# Editing a minibinder against a response regulatory domain

The target is a response regulatory domain-containing protein from Gammaproteobacteria, or possibly one domain of it: MENNKSGTILVVEDEPGVRDVAVQMLEFAGFDVIEAVDAASGLQRFKENPQIDLVFTDVIMPGGTSGIEMSKEILVQNPHILILLATGYLDKAEALIDKAAHSSNIAGVAKPYDINIIPDLISSMISSASAEPL

The starting design is an 86-residue minibinder: SIERFRRQLAAAVELGDVAGLTKLVSDLLRYVRRKRYRVNKETVYDALYYAQVALDPEAPESERREAFRKAVFYARKLIKRAEEQE

This is the structural model for those sequences.
């Protein structure tokens, strides 16, 4: 509903309008949001902000580093981080998710995603990780 | 004041400026949150959803144009609701 969610989300998206939509969706739901415009700045923000619970990233970004490649590097640094990939090519992203990691920490959604569902999905991922068995 | 958002919306509509409309919605929502104004959650998410569709290069052009018009409609509702609380 309004601002009853909690957690810190890193949003990585190169298109300013698309990034604004994601940020507003999540802030309006109650999340704290940190923004990044590309994979390089995403990695920098992640290093600077250990409180980040989940990375919500576009799969394809200009500059030579994809959201998947960034996510792999983040997972090396923190194997417990949650990652939600946004892509126009969900079937392709699901295959890439299998190749990218063996963890259950990565999920994907198709663009355009349902604004009403994403905050609940993210909250569910964060809650499930807190209860995840060793 | 809220009147500048009305002017920004009118400019975005005249130019068909999807990026400008999306920035307007973002700035408006920040303003609304800072002022602690109450707005309808469904109107917020409808404005954001249709802005997303209007920005999507994979969507058909007719769908993007209709989404732009809908995003404008919901942005105008948000401006009116905020103005009522000024």
């Amino acid at each position: 509903m309004e601002n009853n969610k909690s957690g810190t989300i890193l949003v990585v998206e190169d298109e300013p309008g698309v990034r604004d939509v994601a940020v507003q969706m999540l802030e309006f739901a109650g999340f704290d949001v940190i923004e990044a415009v590309d994979a390089a700045s995403g990695l920098q923000r992640f290093k600077e902000n250990p409180q980040i619970d989940l990375v919500f990233t576009d799969v394809i970004m200009p500059g030579g580093t994809s959201g998947i490649e960034m996510s792999k590097e983040i997972l090396v640094q923190n194997p417990h981080i949650l990652i939600l990939l946004a892509t126009g090519y969900l079937d392709k992203a699901e295959a890439l998710i299998d190749k990218a990691a063996h963890s259950s920490n990565i999920a994907g959604v198709a663009k355009p995603y349902d604004i009403n569902i994403i905050p609940d999905l993210i909250s569910s991922m964060i809650s499930s990780a807190s209860a995840e068995p060793l | 004041s809220i009147e500048r958002f009305r002017r920004q919306l009118a400019a975005a509509v005249e130019l068909g400026d999807v990026a400008g409309l999306t920035k307007l919605v973002s700035d408006l929502l920040r303003y609304v949150r800072r002022k602690r104004y109450r707005v309808n959650k469904e109107t917020v998410y409808d404005a954001l959803y249709y802005a997303q569709v209007a920005l999507d290069p994979e969507a058909p052009e007719s769908e993007r144009r209709e989404a732009f018009r809908k995003a404008v409609f919901y942005a105008r509702k948000l401006i009116k609701r905020a103005e009522e609380q000024e």

The binder's second and third helices lie against a helical stretch of the target, from Gly17 to Phe28, and a neighbouring loop carrying Tyr113, Ile115 and Asn116. All structures and binding effects here are predictions, not measurements, and may be mistaken.

Each mutant is made from the template, meaning the best design so far. Edited positions always belong to the binder.

## 1. Position 42

What does glutamine in place of Glu42, on helix 3, do? The mutant is predicted to bind more tightly and becomes the template. Glutamate has no steady partner, whereas glutamine hydrogen-bonds to target Asn116, perhaps because its amide can donate a hydrogen bond as well as accept one.

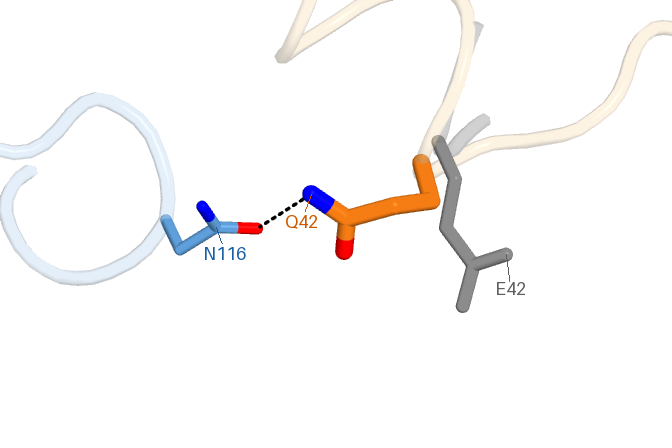
Glutamine (orange) in place of Glu42 (gray), with target Asn116 (blue). These views use one predicted model apiece and draw its polar contacts as dashes; the description keeps to bonds found in a majority of the models.

## 2. Position 29

Can helix 2 take isoleucine in place of Leu29? Predicted binding is weaker, so leucine stays. Both isomers rest against target Gln24, but binder Ser26 loses its hydrogen bond and packing with that residue. Branching nearer the backbone may disturb the local fit.

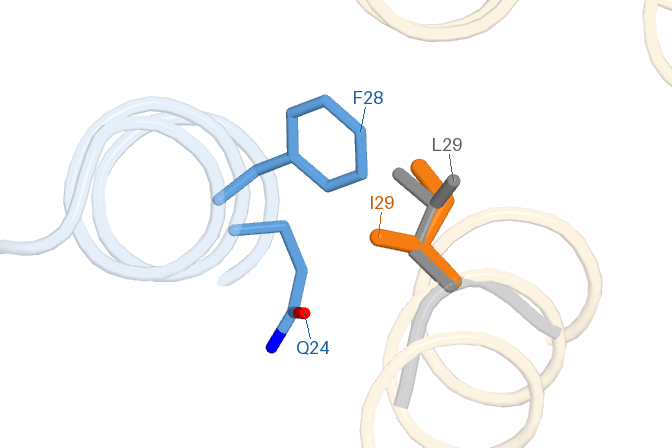
Isoleucine in place of Leu29, with target Gln24 and Phe28.

## 3. Positions 53 and 58

What about arginine in place of Val53, on helix 3, with glutamine in place of Glu58, in the following loop? Computed binding is about the same, and the template stands. Neither residue at 53 holds a steady contact. Position 58 loses its hydrogen bond to target Tyr89 and Gln42 its bond to target Asn116, but new packing between helix 2 and target Phe28 may compensate.

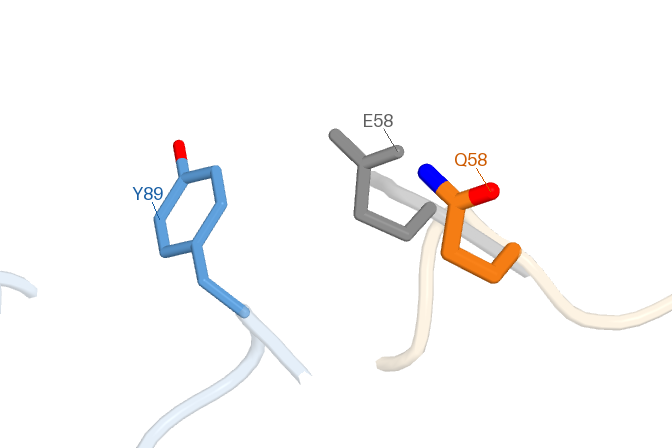
Glutamine in place of Glu58, with target Tyr89.

## 4. Position 29

How does histidine fare in place of Leu29? This mutant is predicted to bind far more weakly and is dropped. Leucine lies against target Gln24, while the mutant has no reliable placement to inspect. A rigid, polar ring may suit this spot poorly.

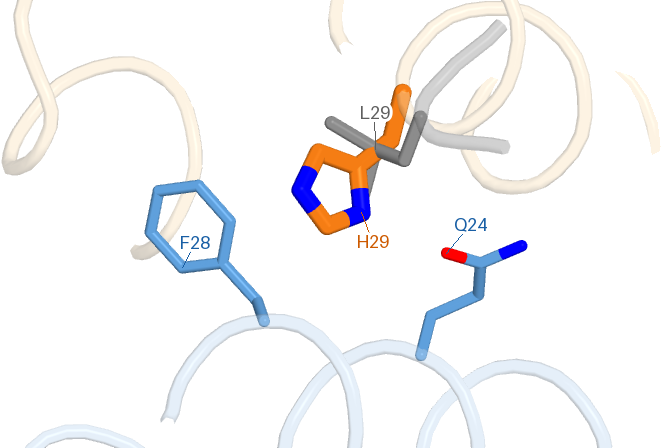
Histidine in place of Leu29, with target Gln24 and Phe28.

## 5. Positions 29 and 49

What if histidine in place of Leu29 comes with leucine in place of Tyr49, on helix 3? Binding is again predicted to be much weaker, and neither edit is kept. The template's Tyr49 touches target Ile115, but the mutant's arrangement is uncertain. Histidine alone already brings a large loss, so this says little about position 49.

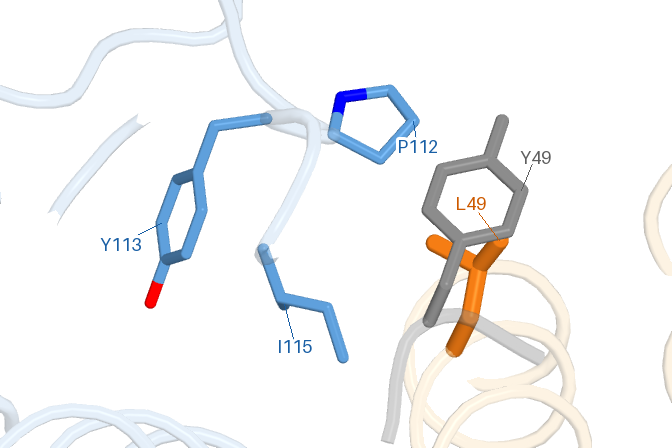
Leucine in place of Tyr49, with target Pro112, Tyr113 and Ile115.

## 6. Positions 33 and 55

What follows from glutamate in place of Arg33, on helix 2, and phenylalanine in place of Leu55, on helix 3? The pair is predicted to bind far more weakly and is discarded. In the template, Arg33 grazes target Glu27 and Phe28, and Leu55 covers target Gly17 and Val18. The mutant cannot be placed with confidence; repulsion from Glu27, crowding by the new ring, or both could be responsible.

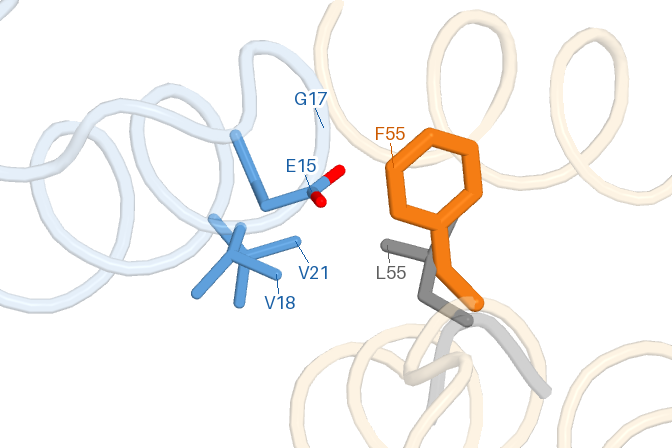
Phenylalanine in place of Leu55, with target Gly17, Val18 and Val21.

## 7. Position 45

Does phenylalanine in place of Tyr45, on helix 3, make a difference? It weakens predicted binding, so tyrosine remains. The ring still meets target Ile115 and Asn116 but loses Phe28. The missing hydroxyl may matter too, since Tyr45 hydrogen-bonds to the backbone of target Met25 in several of the modelled complexes.

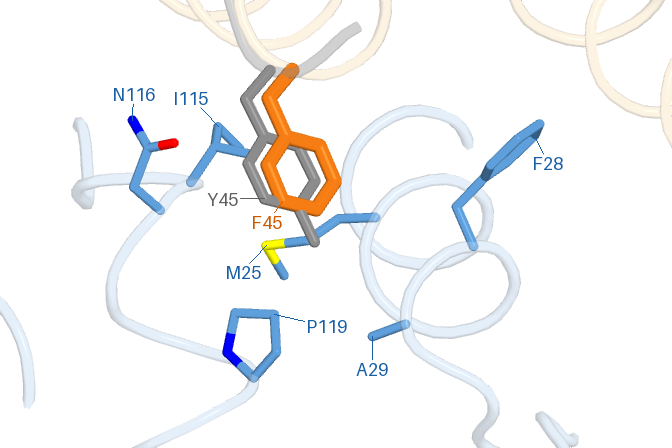
Phenylalanine in place of Tyr45, with target Met25, Phe28, Ile115 and Asn116.

## 8. Positions 28 and 61

What happens with methionine in place of Leu28, on helix 2, and arginine in place of Glu61, on helix 4? The mutant is predicted to bind more tightly, and both edits join Gln42 in the template. Neither position steadily touches the target before or after, so the contacts do not explain the gain.

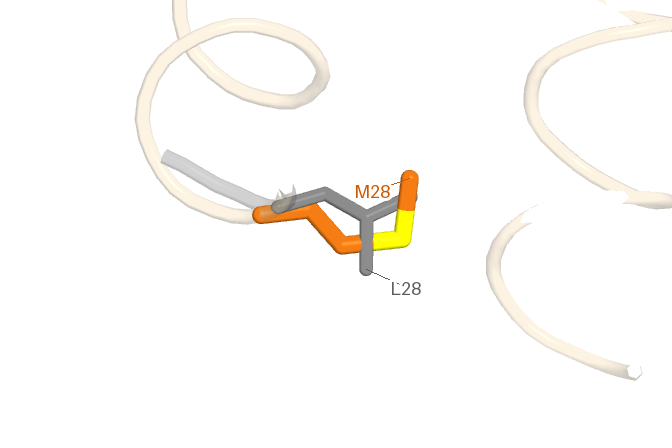
Methionine in place of binder Leu28, with no target residue near enough to draw.

## 9. Position 44

How does helix 3 respond to alanine in place of Val44? The prediction is weaker binding, and valine is retained. Both side chains touch target Phe28, but a lone methyl group probably covers less of the ring.

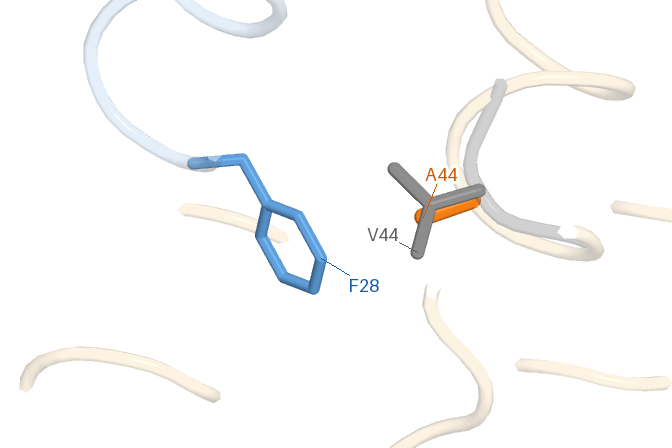
Alanine in place of Val44, with target Phe28.

## 10. Positions 44 and 58

And leucine in place of Val44, together with methionine in place of Glu58? This mutant is predicted to bind far more weakly and is set aside. Leucine still reaches target Phe28, position 58 gives up a faint contact with target Tyr89, and Gln42 loses its hydrogen bond to target Asn116. The larger leucine may shift helix 3, although the two edits cannot be separated.

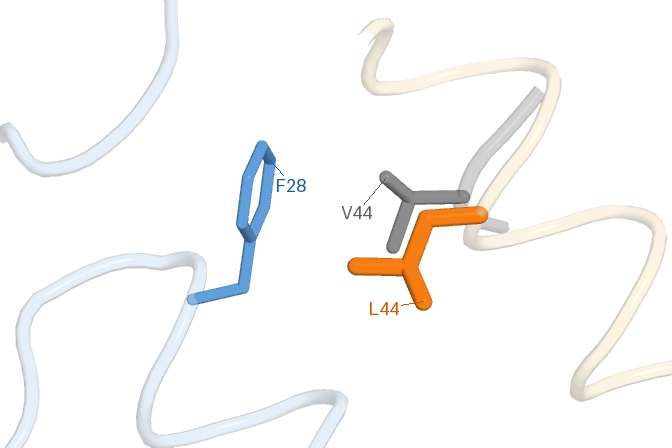
Leucine in place of Val44, with target Phe28.

## 11. Positions 42 and 45

What comes of phenylalanine in place of Gln42 and tryptophan in place of Tyr45? Modelled binding is much weaker, leaving the template as it is. There, Gln42 bonds to target Asn116 and Tyr45 nestles among target Met25, Phe28, Ile115 and Asn116. The mutant yields no dependable structure, but phenylalanine cannot make the amide's hydrogen bond, and tryptophan may be too bulky.

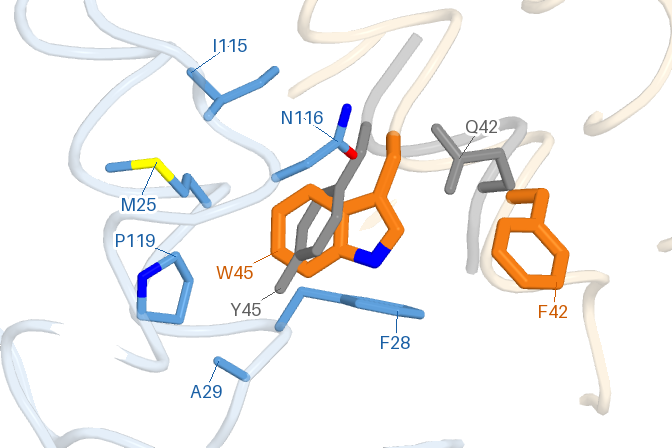
Tryptophan in place of Tyr45 and phenylalanine in place of Gln42, with target Met25, Phe28, Ile115 and Asn116.

## 12. Positions 30 and 48

How about lysine in place of Arg30, on helix 2, with tyrosine in place of Leu48, on helix 3? Predicted to bind far more weakly, this mutant goes no further. Arg30 only brushes target Asp20 and Gln24, whereas Leu48 sits among target Val21, Gln24, Met25 and Ile115. A large, polar-tipped ring in that mostly hydrophobic patch is the likelier cause, though the mutant's placement is uncertain and neither edit is tested alone.

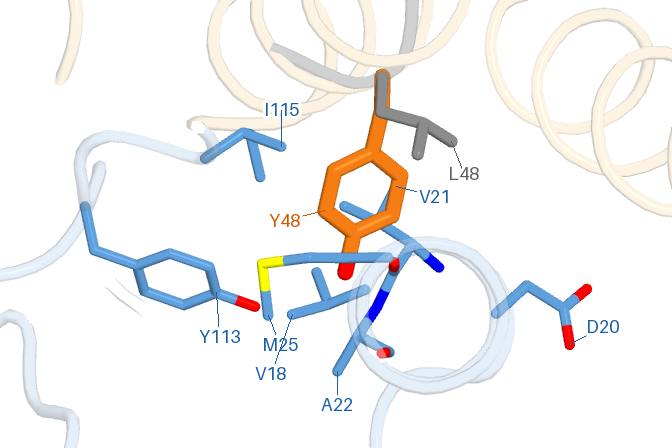
Tyrosine in place of Leu48, laid onto the earlier design's pose, with target Val21, Met25 and Ile115.

## 13. Positions 49 and 51

What do glycine in place of Tyr49 and leucine in place of Ala51, both on helix 3, do? Together they tighten predicted binding and pass into the template. Position 49 now only skims target Ile115, and position 51 stays in faint contact with target Val21. Binder Gln52 shifts its packing from target Pro112 and Tyr113 to Ile115. The helix may settle differently against this loop, but neither edit can take sole credit.

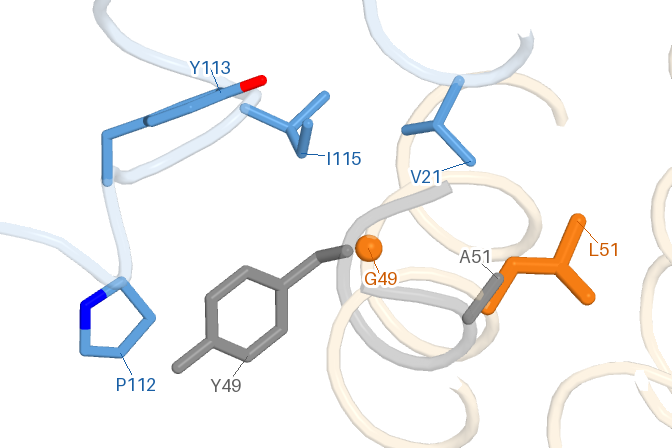
Glycine in place of Tyr49 and leucine in place of Ala51, with target Val21, Pro112, Tyr113 and Ile115.

## 14. Positions 30 and 41

What is the effect of aspartate in place of Arg30 with glutamine in place of Lys41, on helix 3? Predicted binding holds roughly level, and neither is adopted. Arg30 barely reaches the target, while aspartate hydrogen-bonds to target Gln24 but sits near the like-charged Glu27. Position 41 trades packing against target Glu2 and Phe28 for contact with Met1 and a hydrogen bond to the Phe28 backbone. Gains and costs may cancel.

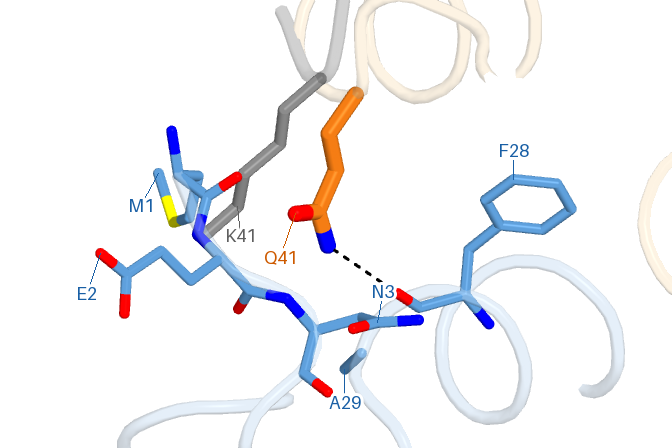
Glutamine in place of Lys41, with target Met1, Glu2 and Phe28.

## 15. Position 41

Does leucine in place of Lys41 change things? The mutant is expected to bind about as tightly, so lysine stays. Leucine keeps the contacts with target Glu2 and Phe28 and adds Met1 and Asn3. Chain ends are often mobile, so touching this one may be worth little.

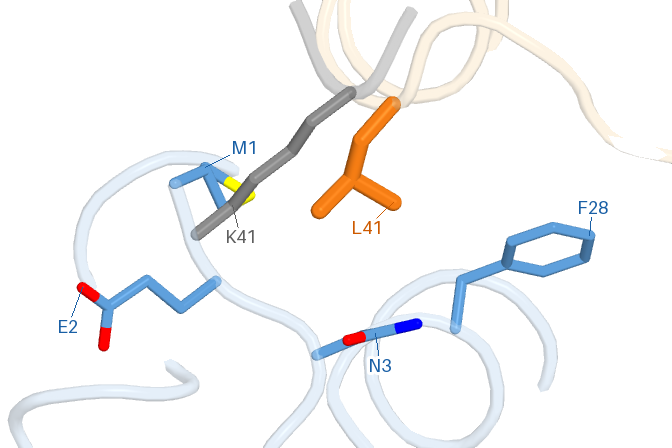
Leucine in place of Lys41, with target Met1, Glu2, Asn3 and Phe28.

## 16. Position 39

What does leucine in place of Val39 do in the loop before helix 3? It leaves computed binding essentially unchanged and is not kept. Valine leans on target Phe28 and leucine merely grazes it, suggesting that this contact is peripheral.

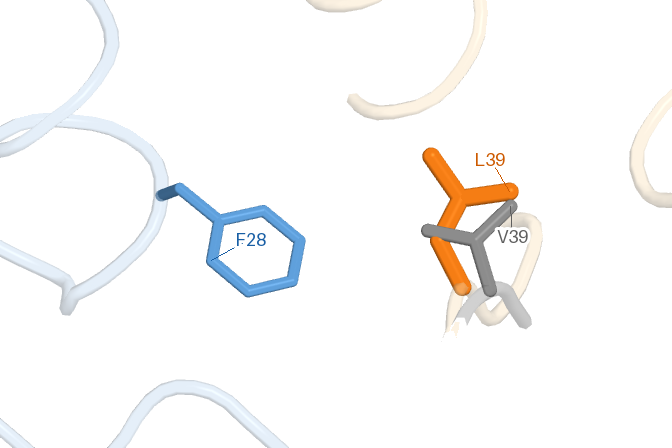
Leucine in place of Val39, with target Phe28.

## 17. Position 41

How does arginine perform in place of Lys41? Predicted binding is similar, and the template is retained. Arginine preserves the charge but loses target Glu2 and only brushes Phe28, implying that little depends on lysine's packing.

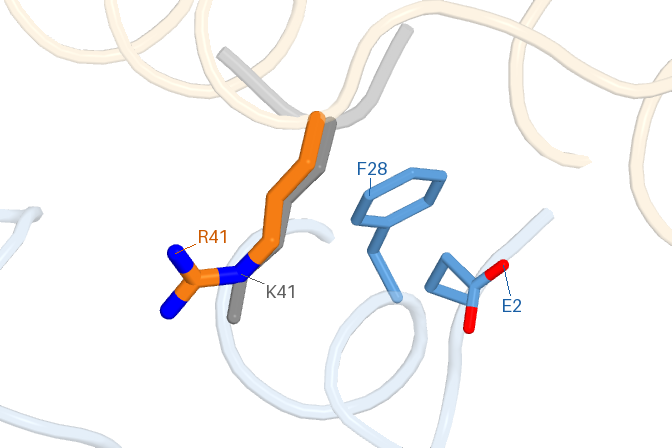
Arginine in place of Lys41, with target Glu2 and Phe28.

## 18. Position 42

What results from alanine in place of Gln42? Modelled binding hardly moves, and glutamine stays. The hydrogen bond to target Asn116 disappears, so it seems dispensable in this template. The earlier gain at this position may owe more to removing glutamate's charge than to forming that bond.

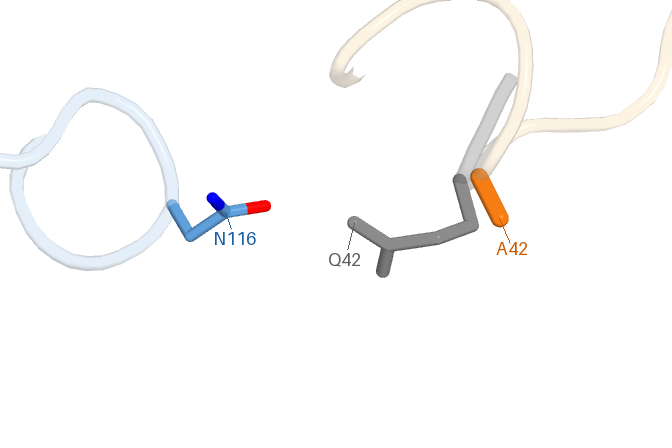
Alanine in place of Gln42, with target Asn116.

## The resulting design

Mutant 13 is the best overall, carrying Met28, Gln42, Gly49, Leu51 and Arg61, and is predicted to bind far more tightly than the start. Its sequence is: SIERFRRQLAAAVELGDVAGLTKLVSDMLRYVRRKRYRVNKQTVYDALGYLQVALDPEAPRSERREAFRKAVFYARKLIKRAEEQE

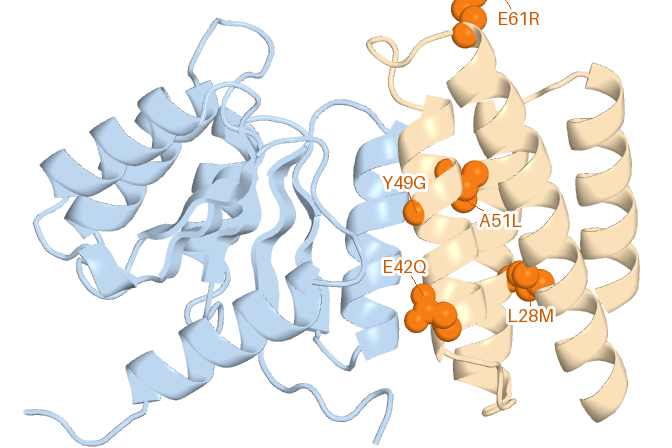
The final complex, with the target pale blue, the binder pale orange and side chains that differ from the start as orange spheres.

The predictions favor a largely hydrophobic face on binder helix 3. It sets a medium-sized Val44 against target Phe28, Tyr45 between target Met25, Phe28 and Ile115, aliphatic Leu48 against target Val21 and Met25, and Leu55 over target Gly17 and Val18. Tyr45 and Gln52 also hydrogen-bond to the target backbone at Met25 and Tyr113, respectively. On helix 2, Leu29 and polar Ser26 meet target Gln24, while positive Arg33 forms a salt bridge with target Glu27.

They also favor neutral glutamine or alanine at binder position 42, and two pairs of edits: Gly49 with Leu51, and Met28 with Arg61. Positions 39 and 41 appear tolerant. The predictions argue against isoleucine or histidine at 29, alanine at 44 and phenylalanine at 45. Larger side chains at 44, 45, 48 or 55, a ring at 42 and a negative charge at 33 also look unfavorable, though that evidence comes only from paired edits.